# Designing a minibinder against a Hahella TPR repeat protein

The target is FOG: TPR repeat, from Hahella.

Target sequence: MKTFFSRISSLRVGCLALTLLLAACSGAPQKPSNNGGATGGADLSQVPEGARNQYAAALRDQKARNFGSALKKFQTVSEDYPQLSGPYINMGIIYMNTDAPDQAQAMFEKAVSVNGLNPEGYTLLGYLARRQGKFTEAEEYYRKAIAVDGSYAPARLNLGITYDLYMGKLKEALEQYQIYQSLQAQPDDEVNRWIVDLQSRLQ

Starting binder: MTAEERRRFVEEFLDLYDELPDFEKEMLRKRAAEVESNRQLLYLVERFVRMRGGPGARKMLKVVEEWVEAE

The predicted pose of the binder on its target:
Amino acid sequence: MKTFFSRISSLRVGCLALTLLLAACSGAPQKPSNNGGATGGADLSQVPEGARNQYAAALRDQKARNFGSALKKFQTVSEDYPQLSGPYINMGIIYMNTDAPDQAQAMFEKAVSVNGLNPEGYTLLGYLARRQGKFTEAEEYYRKAIAVDGSYAPARLNLGITYDLYMGKLKEALEQYQIYQSLQAQPDDEVNRWIVDLQSRLQ
Amino acid sequence: MTAEERRRFVEEFLDLYDELPDFEKEMLRKRAAEVESNRQLLYLVERFVRMRGGPGARKMLKVVEEWVEAE
């Protein structure tokens, strides 16, 4: 028992940033360029090549965890092209990864202000609200993300877990998990287990 | 695992998140008190890890999986 729990204690790694990066890589923040219209692609094709190159360089710096350099490049793009929501989303994600949640919130609010059809921004605002214990506000943000893009799977999963863990609304959680699975090319094995568990408990 | 061992596991699991707010610790304790098996505990921890993340928490999930197999 003591050795066993000592091994558990040695597993302490603050990896909130890693989880958010994985969610981003799974299509949450960068999927706007692949979104179901050419809108993301059309927006990028209408942006001058120099700005697109600086945005790409900022993304490379962000992936390399060169956050100061990435922020500077995103800031420059946002100043030159204030109607692009992508720079604000990515600056907000960097602030979350660097323990600056108030700045992250301001960036996500700016992102949805310049693009009200941005499910990523609303989902990230919901995440911030949940971390502050504002569960009704988190639900409202996730529902807004779903209203602007009903196929945006990250909002479905986050809403489902919020209902399940934080609000105790198991029927509502089950519904969101089932919708989340319908959006996957391959079923998520973890979420399948959660669905079966909830179905058994709700029987 | 016994109900007491499940409670002890939850306390060790919560210690992985040094800056976790008290309301979230109490939420997880409440949900863990509602489970009746190591398998239900595994599914609860999976949901929490999915929301919070962390490779250290993933290693702790494997510990719970081993306990489920011993049940």

All structures and binding effects here are computed predictions, so experiments might show something different.

## Round 1

Q: What comes of changing the binder's arginine 8 to glutamate, serine 37 to threonine and lysine 59 to glutamate?

A: Predicted binding is essentially unchanged, so the starting design remains the template, the best so far. Positions 8 and 59 still rest against target Phe5 and Leu11, suggesting that their charge matters little. Position 37 makes no lasting contact.

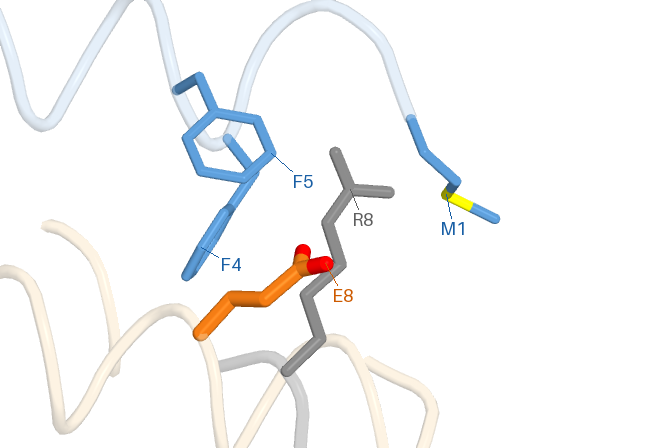
Arginine 8 (gray) to glutamate (orange), with target Met1, Phe4 and Phe5 (blue). The close-ups each come from a single predicted structure, whose polar contacts are dashed; the description keeps to bonds found in a majority of the models.

## Round 2

Q: What about glutamate 24 to threonine, arginine 47 to phenylalanine and arginine 58 to serine?

A: Predicted binding is sharply reduced, and the binder cannot be placed reliably. In the template, Glu24 pairs with target Arg130, and Arg47 with target Asp164 and Asp197. Neutral replacements cannot form those salt bridges, a plausible cause.

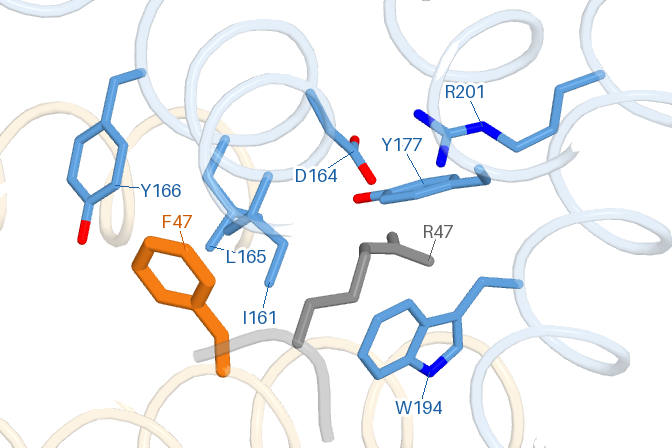
Arginine 47 to phenylalanine, overlaid on the earlier pose near target Asp164, Leu165 and Trp194.

## Round 3

Q: How do glutamate 5 to phenylalanine, methionine 27 to tryptophan and glycine 54 to phenylalanine fare?

A: They leave predicted binding greatly reduced. Binder Phe5 gains packing against target Phe4 and Phe5, while Trp27 trades packing on target Leu165 for a hydrogen bond to its backbone. These contacts do not explain the loss, though replacing a flexible glycine might strain the binder's loop.

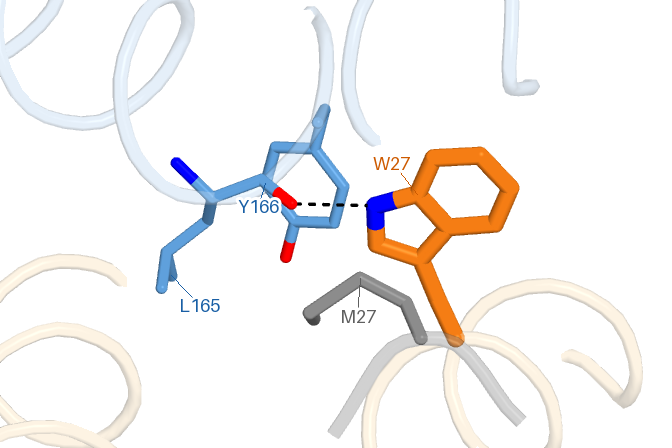
Methionine 27 to tryptophan, beside target Leu165 and Tyr166.

## Round 4

Q: What follows from phenylalanine 23 to tryptophan, glutamate 24 to valine and valine 63 to isoleucine?

A: Predicted binding is reduced. Binder Trp23 and Ile63 reach additional target residues in a shifted pose, but Val24 loses the salt bridge to target Arg130 and the hydrogen bond to Tyr166. Those losses may outweigh the added packing.

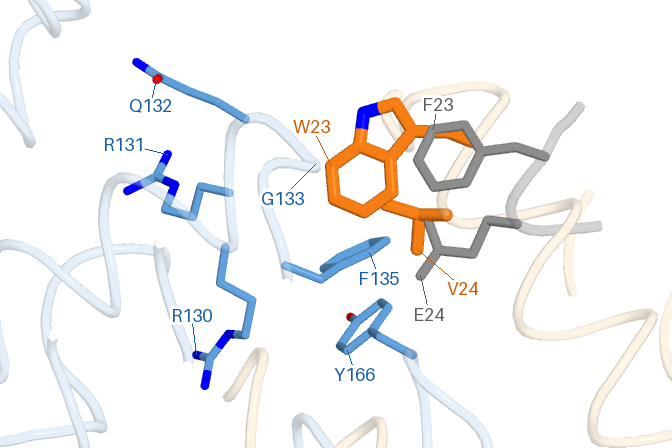
Phenylalanine 23 to tryptophan and glutamate 24 to valine, near target Arg130, Phe135 and Tyr166.

## Round 5

Q: What happens with arginine 8 to glutamate, methionine 27 to alanine and tryptophan 67 to proline?

A: The result is reduced predicted binding. The small Ala27 no longer reaches target Leu165, and position 67 moves from target Phe4 to Tyr55 as the binder shifts. Proline may also disturb the binder's fourth helix.

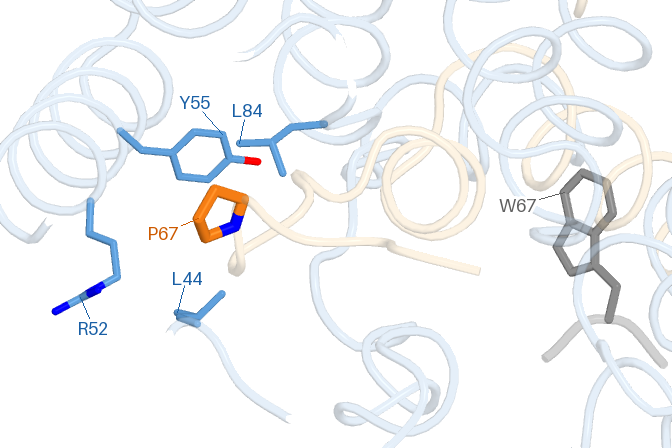
Tryptophan 67 to proline, with the old binder overlaid on the new pose near target Tyr55.

## Round 6

Q: And glutamine 40 to glutamate, proline 55 to methionine and methionine 60 to isoleucine?

A: Predicted binding is much reduced. Binder Glu40 puts a negative charge beside target Asp197, and position 55 loses contact with target Leu18, although Ile60 adds target Leu11. Charge repulsion is one possible cause.

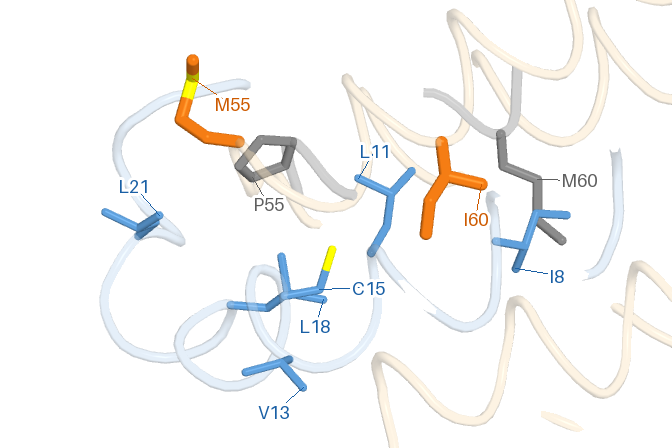
Methionine 60 to isoleucine and proline 55 to methionine, with target Ile8, Leu11 and Leu18.

## Round 7

Q: What do arginine 47 to tyrosine and arginine 50 to proline do?

A: They leave predicted binding severely reduced, with no dependable model of the complex. The template's two arginines pair with target Asp164, Asp197, Asp188 and Glu190. Both positive charges disappear, and proline probably distorts the binder's third helix.

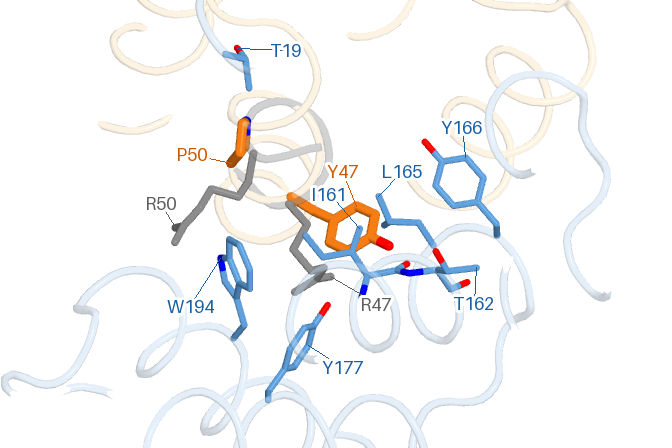
Arginine 47 to tyrosine and arginine 50 to proline, overlaid on the earlier pose near target Ile161 and Trp194.

## Round 8

Q: How does the template respond to arginine 31 to glutamate and glutamate 46 to alanine?

A: Predicted binding is strongly reduced, and the binder's placement becomes uncertain. Glutamate cannot donate the hydrogen bond that binder Arg31 gives to the backbone of target Leu165. Alanine cannot replace the bonds from binder Glu46 to target Arg193 and Trp194. Either loss could matter.

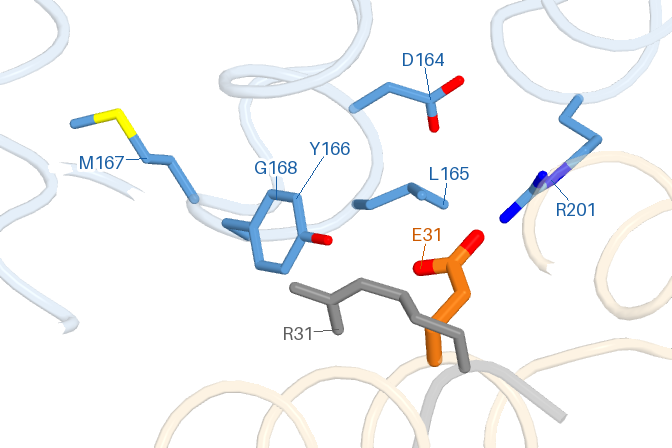
Arginine 31 to glutamate, overlaid on the earlier pose near target Asp164 and Leu165.

## Round 9

Q: What is the effect of proline 55 to glutamate, valine 63 to glutamate and tryptophan 67 to valine?

A: Predicted binding is improved, and all three swaps enter the template. These fourth-helix positions give up their packing against target Leu18 and Phe4. That packing appears dispensable, but the contacts do not explain the gain.

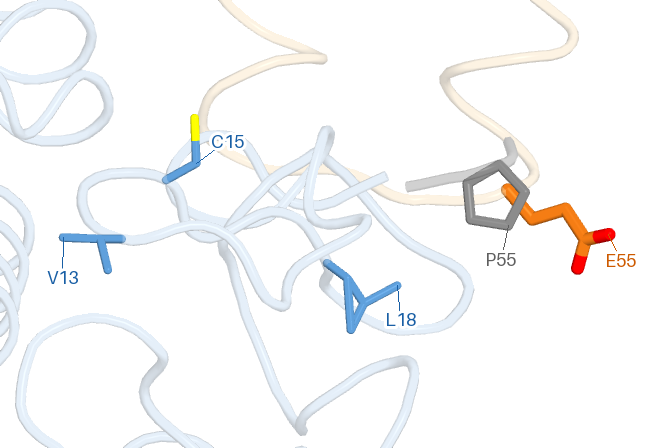
Proline 55 to glutamate, with target Val13, Cys15 and Leu18.

## Round 10

Q: What about methionine 27 to isoleucine, leucine 28 to tyrosine and methionine 51 to alanine?

A: Together they bring improved predicted binding and are carried forward. Binder Tyr28 adds packing and a hydrogen bond with target Tyr166, while Ile27 touches target Phe135 and Tyr166. Ala51 sheds methionine's packing and makes a backbone hydrogen bond with target Arg130. A better fit around the target's aromatic rings may compensate as the binder shifts and its Glu24 loses the salt bridge.

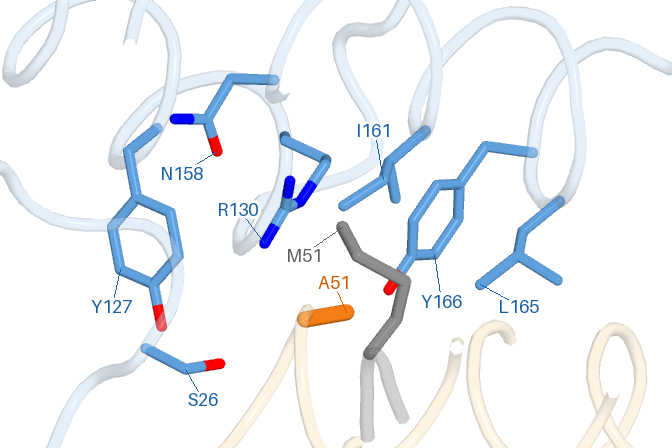
Methionine 51 to alanine, near target Tyr127, Arg130 and Ile161.

## Round 11

Q: Where do leucine 16 to tryptophan, glutamate 46 to histidine and arginine 50 to leucine lead?

A: To greatly reduced predicted binding. Binder His46 lacks the salt bridge to target Arg193. Leu50 still touches target Trp194 but cannot pair with Asp188 or Glu190, suggesting that nonpolar contact is insufficient here. Position 16 moves from target Arg12 to Ile8.

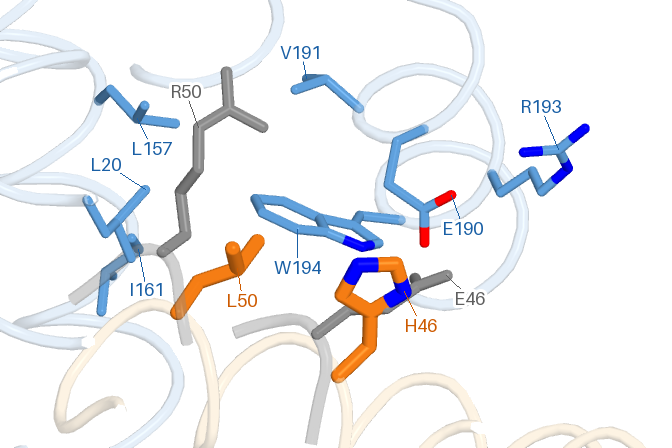
Arginine 50 to leucine and glutamate 46 to histidine, near target Glu190, Arg193 and Trp194.

## Round 12

Q: How do aspartate 18 to phenylalanine, tyrosine 43 to isoleucine and glutamate 46 to arginine fare?

A: Predicted binding is reduced. Binder Arg46 faces target Arg193, likely turning attraction into repulsion, and Ile43 loses tyrosine's packing against target Arg193 and Asp197. Position 18 has no stable contact either way.

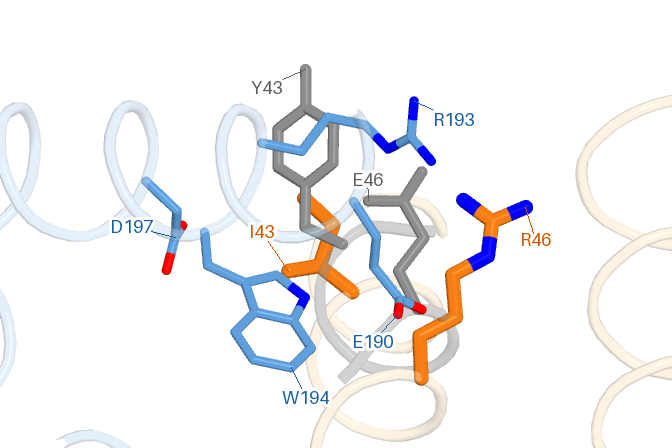
Glutamate 46 to arginine and tyrosine 43 to isoleucine, near target Arg193, Trp194 and Asp197.

## Round 13

Q: What happens with alanine 32 to leucine, arginine 52 to phenylalanine and glutamate 63 to leucine?

A: This set gives reduced predicted binding, which the contacts leave unexplained. Binder Phe52 keeps its packing against target Arg131 without the like charge, and Leu63 spreads across target Phe4, Arg7 and Ile8. Both look favorable, while Leu32 makes no lasting contact.

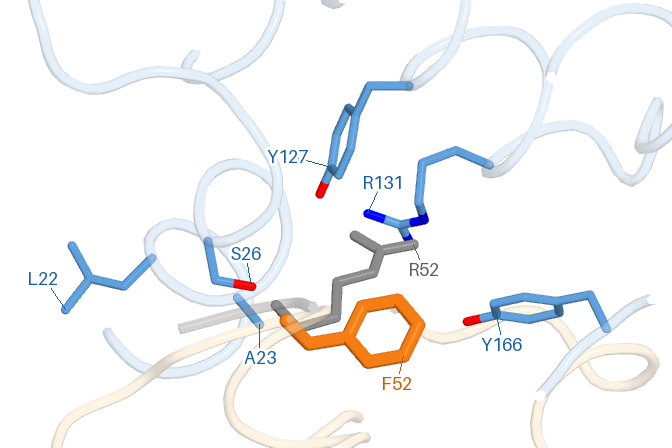
Arginine 52 to phenylalanine, near target Tyr127 and Arg131.

## Round 14

Q: What follows from phenylalanine 23 to tryptophan and phenylalanine 48 to valine?

A: Predicted binding is improved, and both swaps join the template. The larger Trp23 covers target Arg131 as well as Gln132, Gly133 and Phe135, while Val48 retains contact with target Leu165. The binder shifts, and its Glu24 loses the hydrogen bond to target Tyr166. Broader packing may help, but Trp23 also appears in round 4's loss, and neither swap is tested alone.

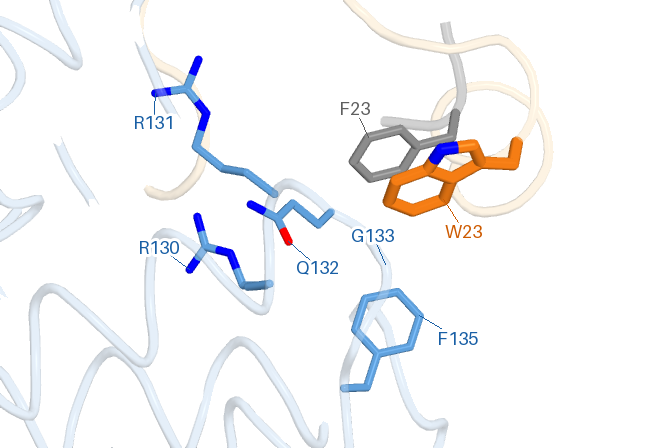
Phenylalanine 23 to tryptophan, with target Arg131, Gln132, Gly133 and Phe135.

## Round 15

Q: And tryptophan 23 to asparagine, glutamate 24 to aspartate and arginine 50 to tyrosine?

A: Predicted binding is steeply reduced. Binder Asn23 loses tryptophan's whole patch, and the shorter Asp24 leaves target Tyr166. Tyr50 lies against target Leu157, Ile161 and Trp194 but forms no salt bridges. Lost packing and charge pairing probably both contribute.

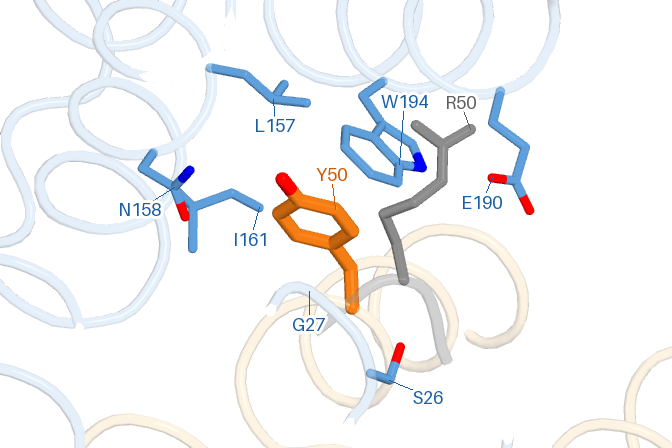
Arginine 50 to tyrosine, near target Ile161, Glu190 and Trp194.

## Round 16

Q: What do arginine 8 to glutamate, valine 35 to alanine and lysine 59 to glutamate do?

A: Predicted binding is about unchanged, and the template stays. The new glutamates only graze target Phe5 and Leu11, and Ala35 has no regular partner. As the binder shifts, new contacts from its first helix may offset losses such as the bridge from Arg47 to target Asp197.

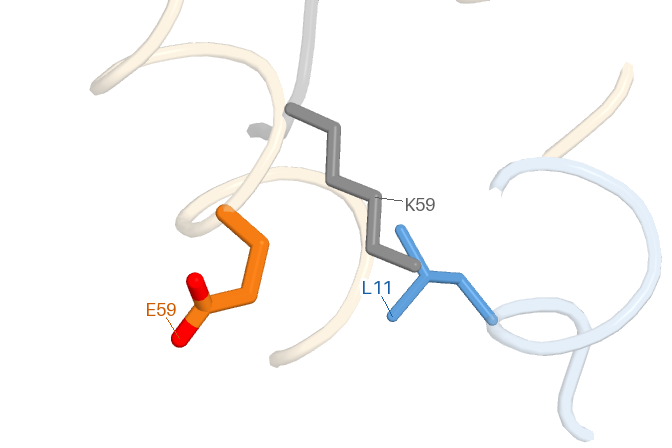
Lysine 59 to glutamate, near target Leu11.

## What this target wants

The best design comes from round 14 and includes the swaps of rounds 9 and 10. Its predicted binding is greatly improved over the start, and its interface is modelled with confidence.

Final binder: MTAEERRRFVEEFLDLYDELPDWEKEIYRKRAAEVESNRQLLYLVERVVRARGGEGARKMLKEVEEVVEAE

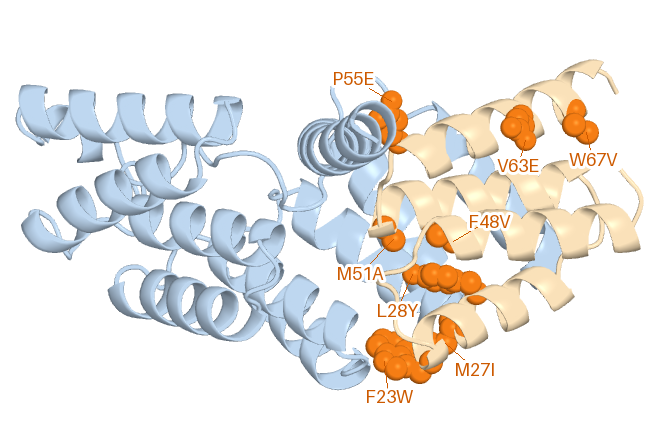
The final complex, with the target pale blue, the binder pale orange and side chains changed from the start as orange spheres.

The predictions favor matched charges along the binder's third helix: Arg47 for target Asp164 and Asp197, Arg50 for target Asp188 and Glu190, and Glu46 for target Arg193. All three also lie against target Trp194, with binder Tyr43 covering target Arg193 and Asp197. Smaller side chains, valine and alanine, are accommodated at binder positions 48 and 51.

On the second helix, they favor a large aromatic at 23, isoleucine at 27 and tyrosine at 28, arranged around target Phe135 and Tyr166. Binder Glu24 stays against that tyrosine, and Arg31 donates a hydrogen bond to the target backbone.

The predictions argue against removing the charges at binder positions 24, 46, 47 and 50, introducing proline into helices, or placing an acid beside target Asp197. Extra nonpolar contact with the target's N-terminal segment brings no evident benefit. Because every round combines swaps, these preferences remain inferences.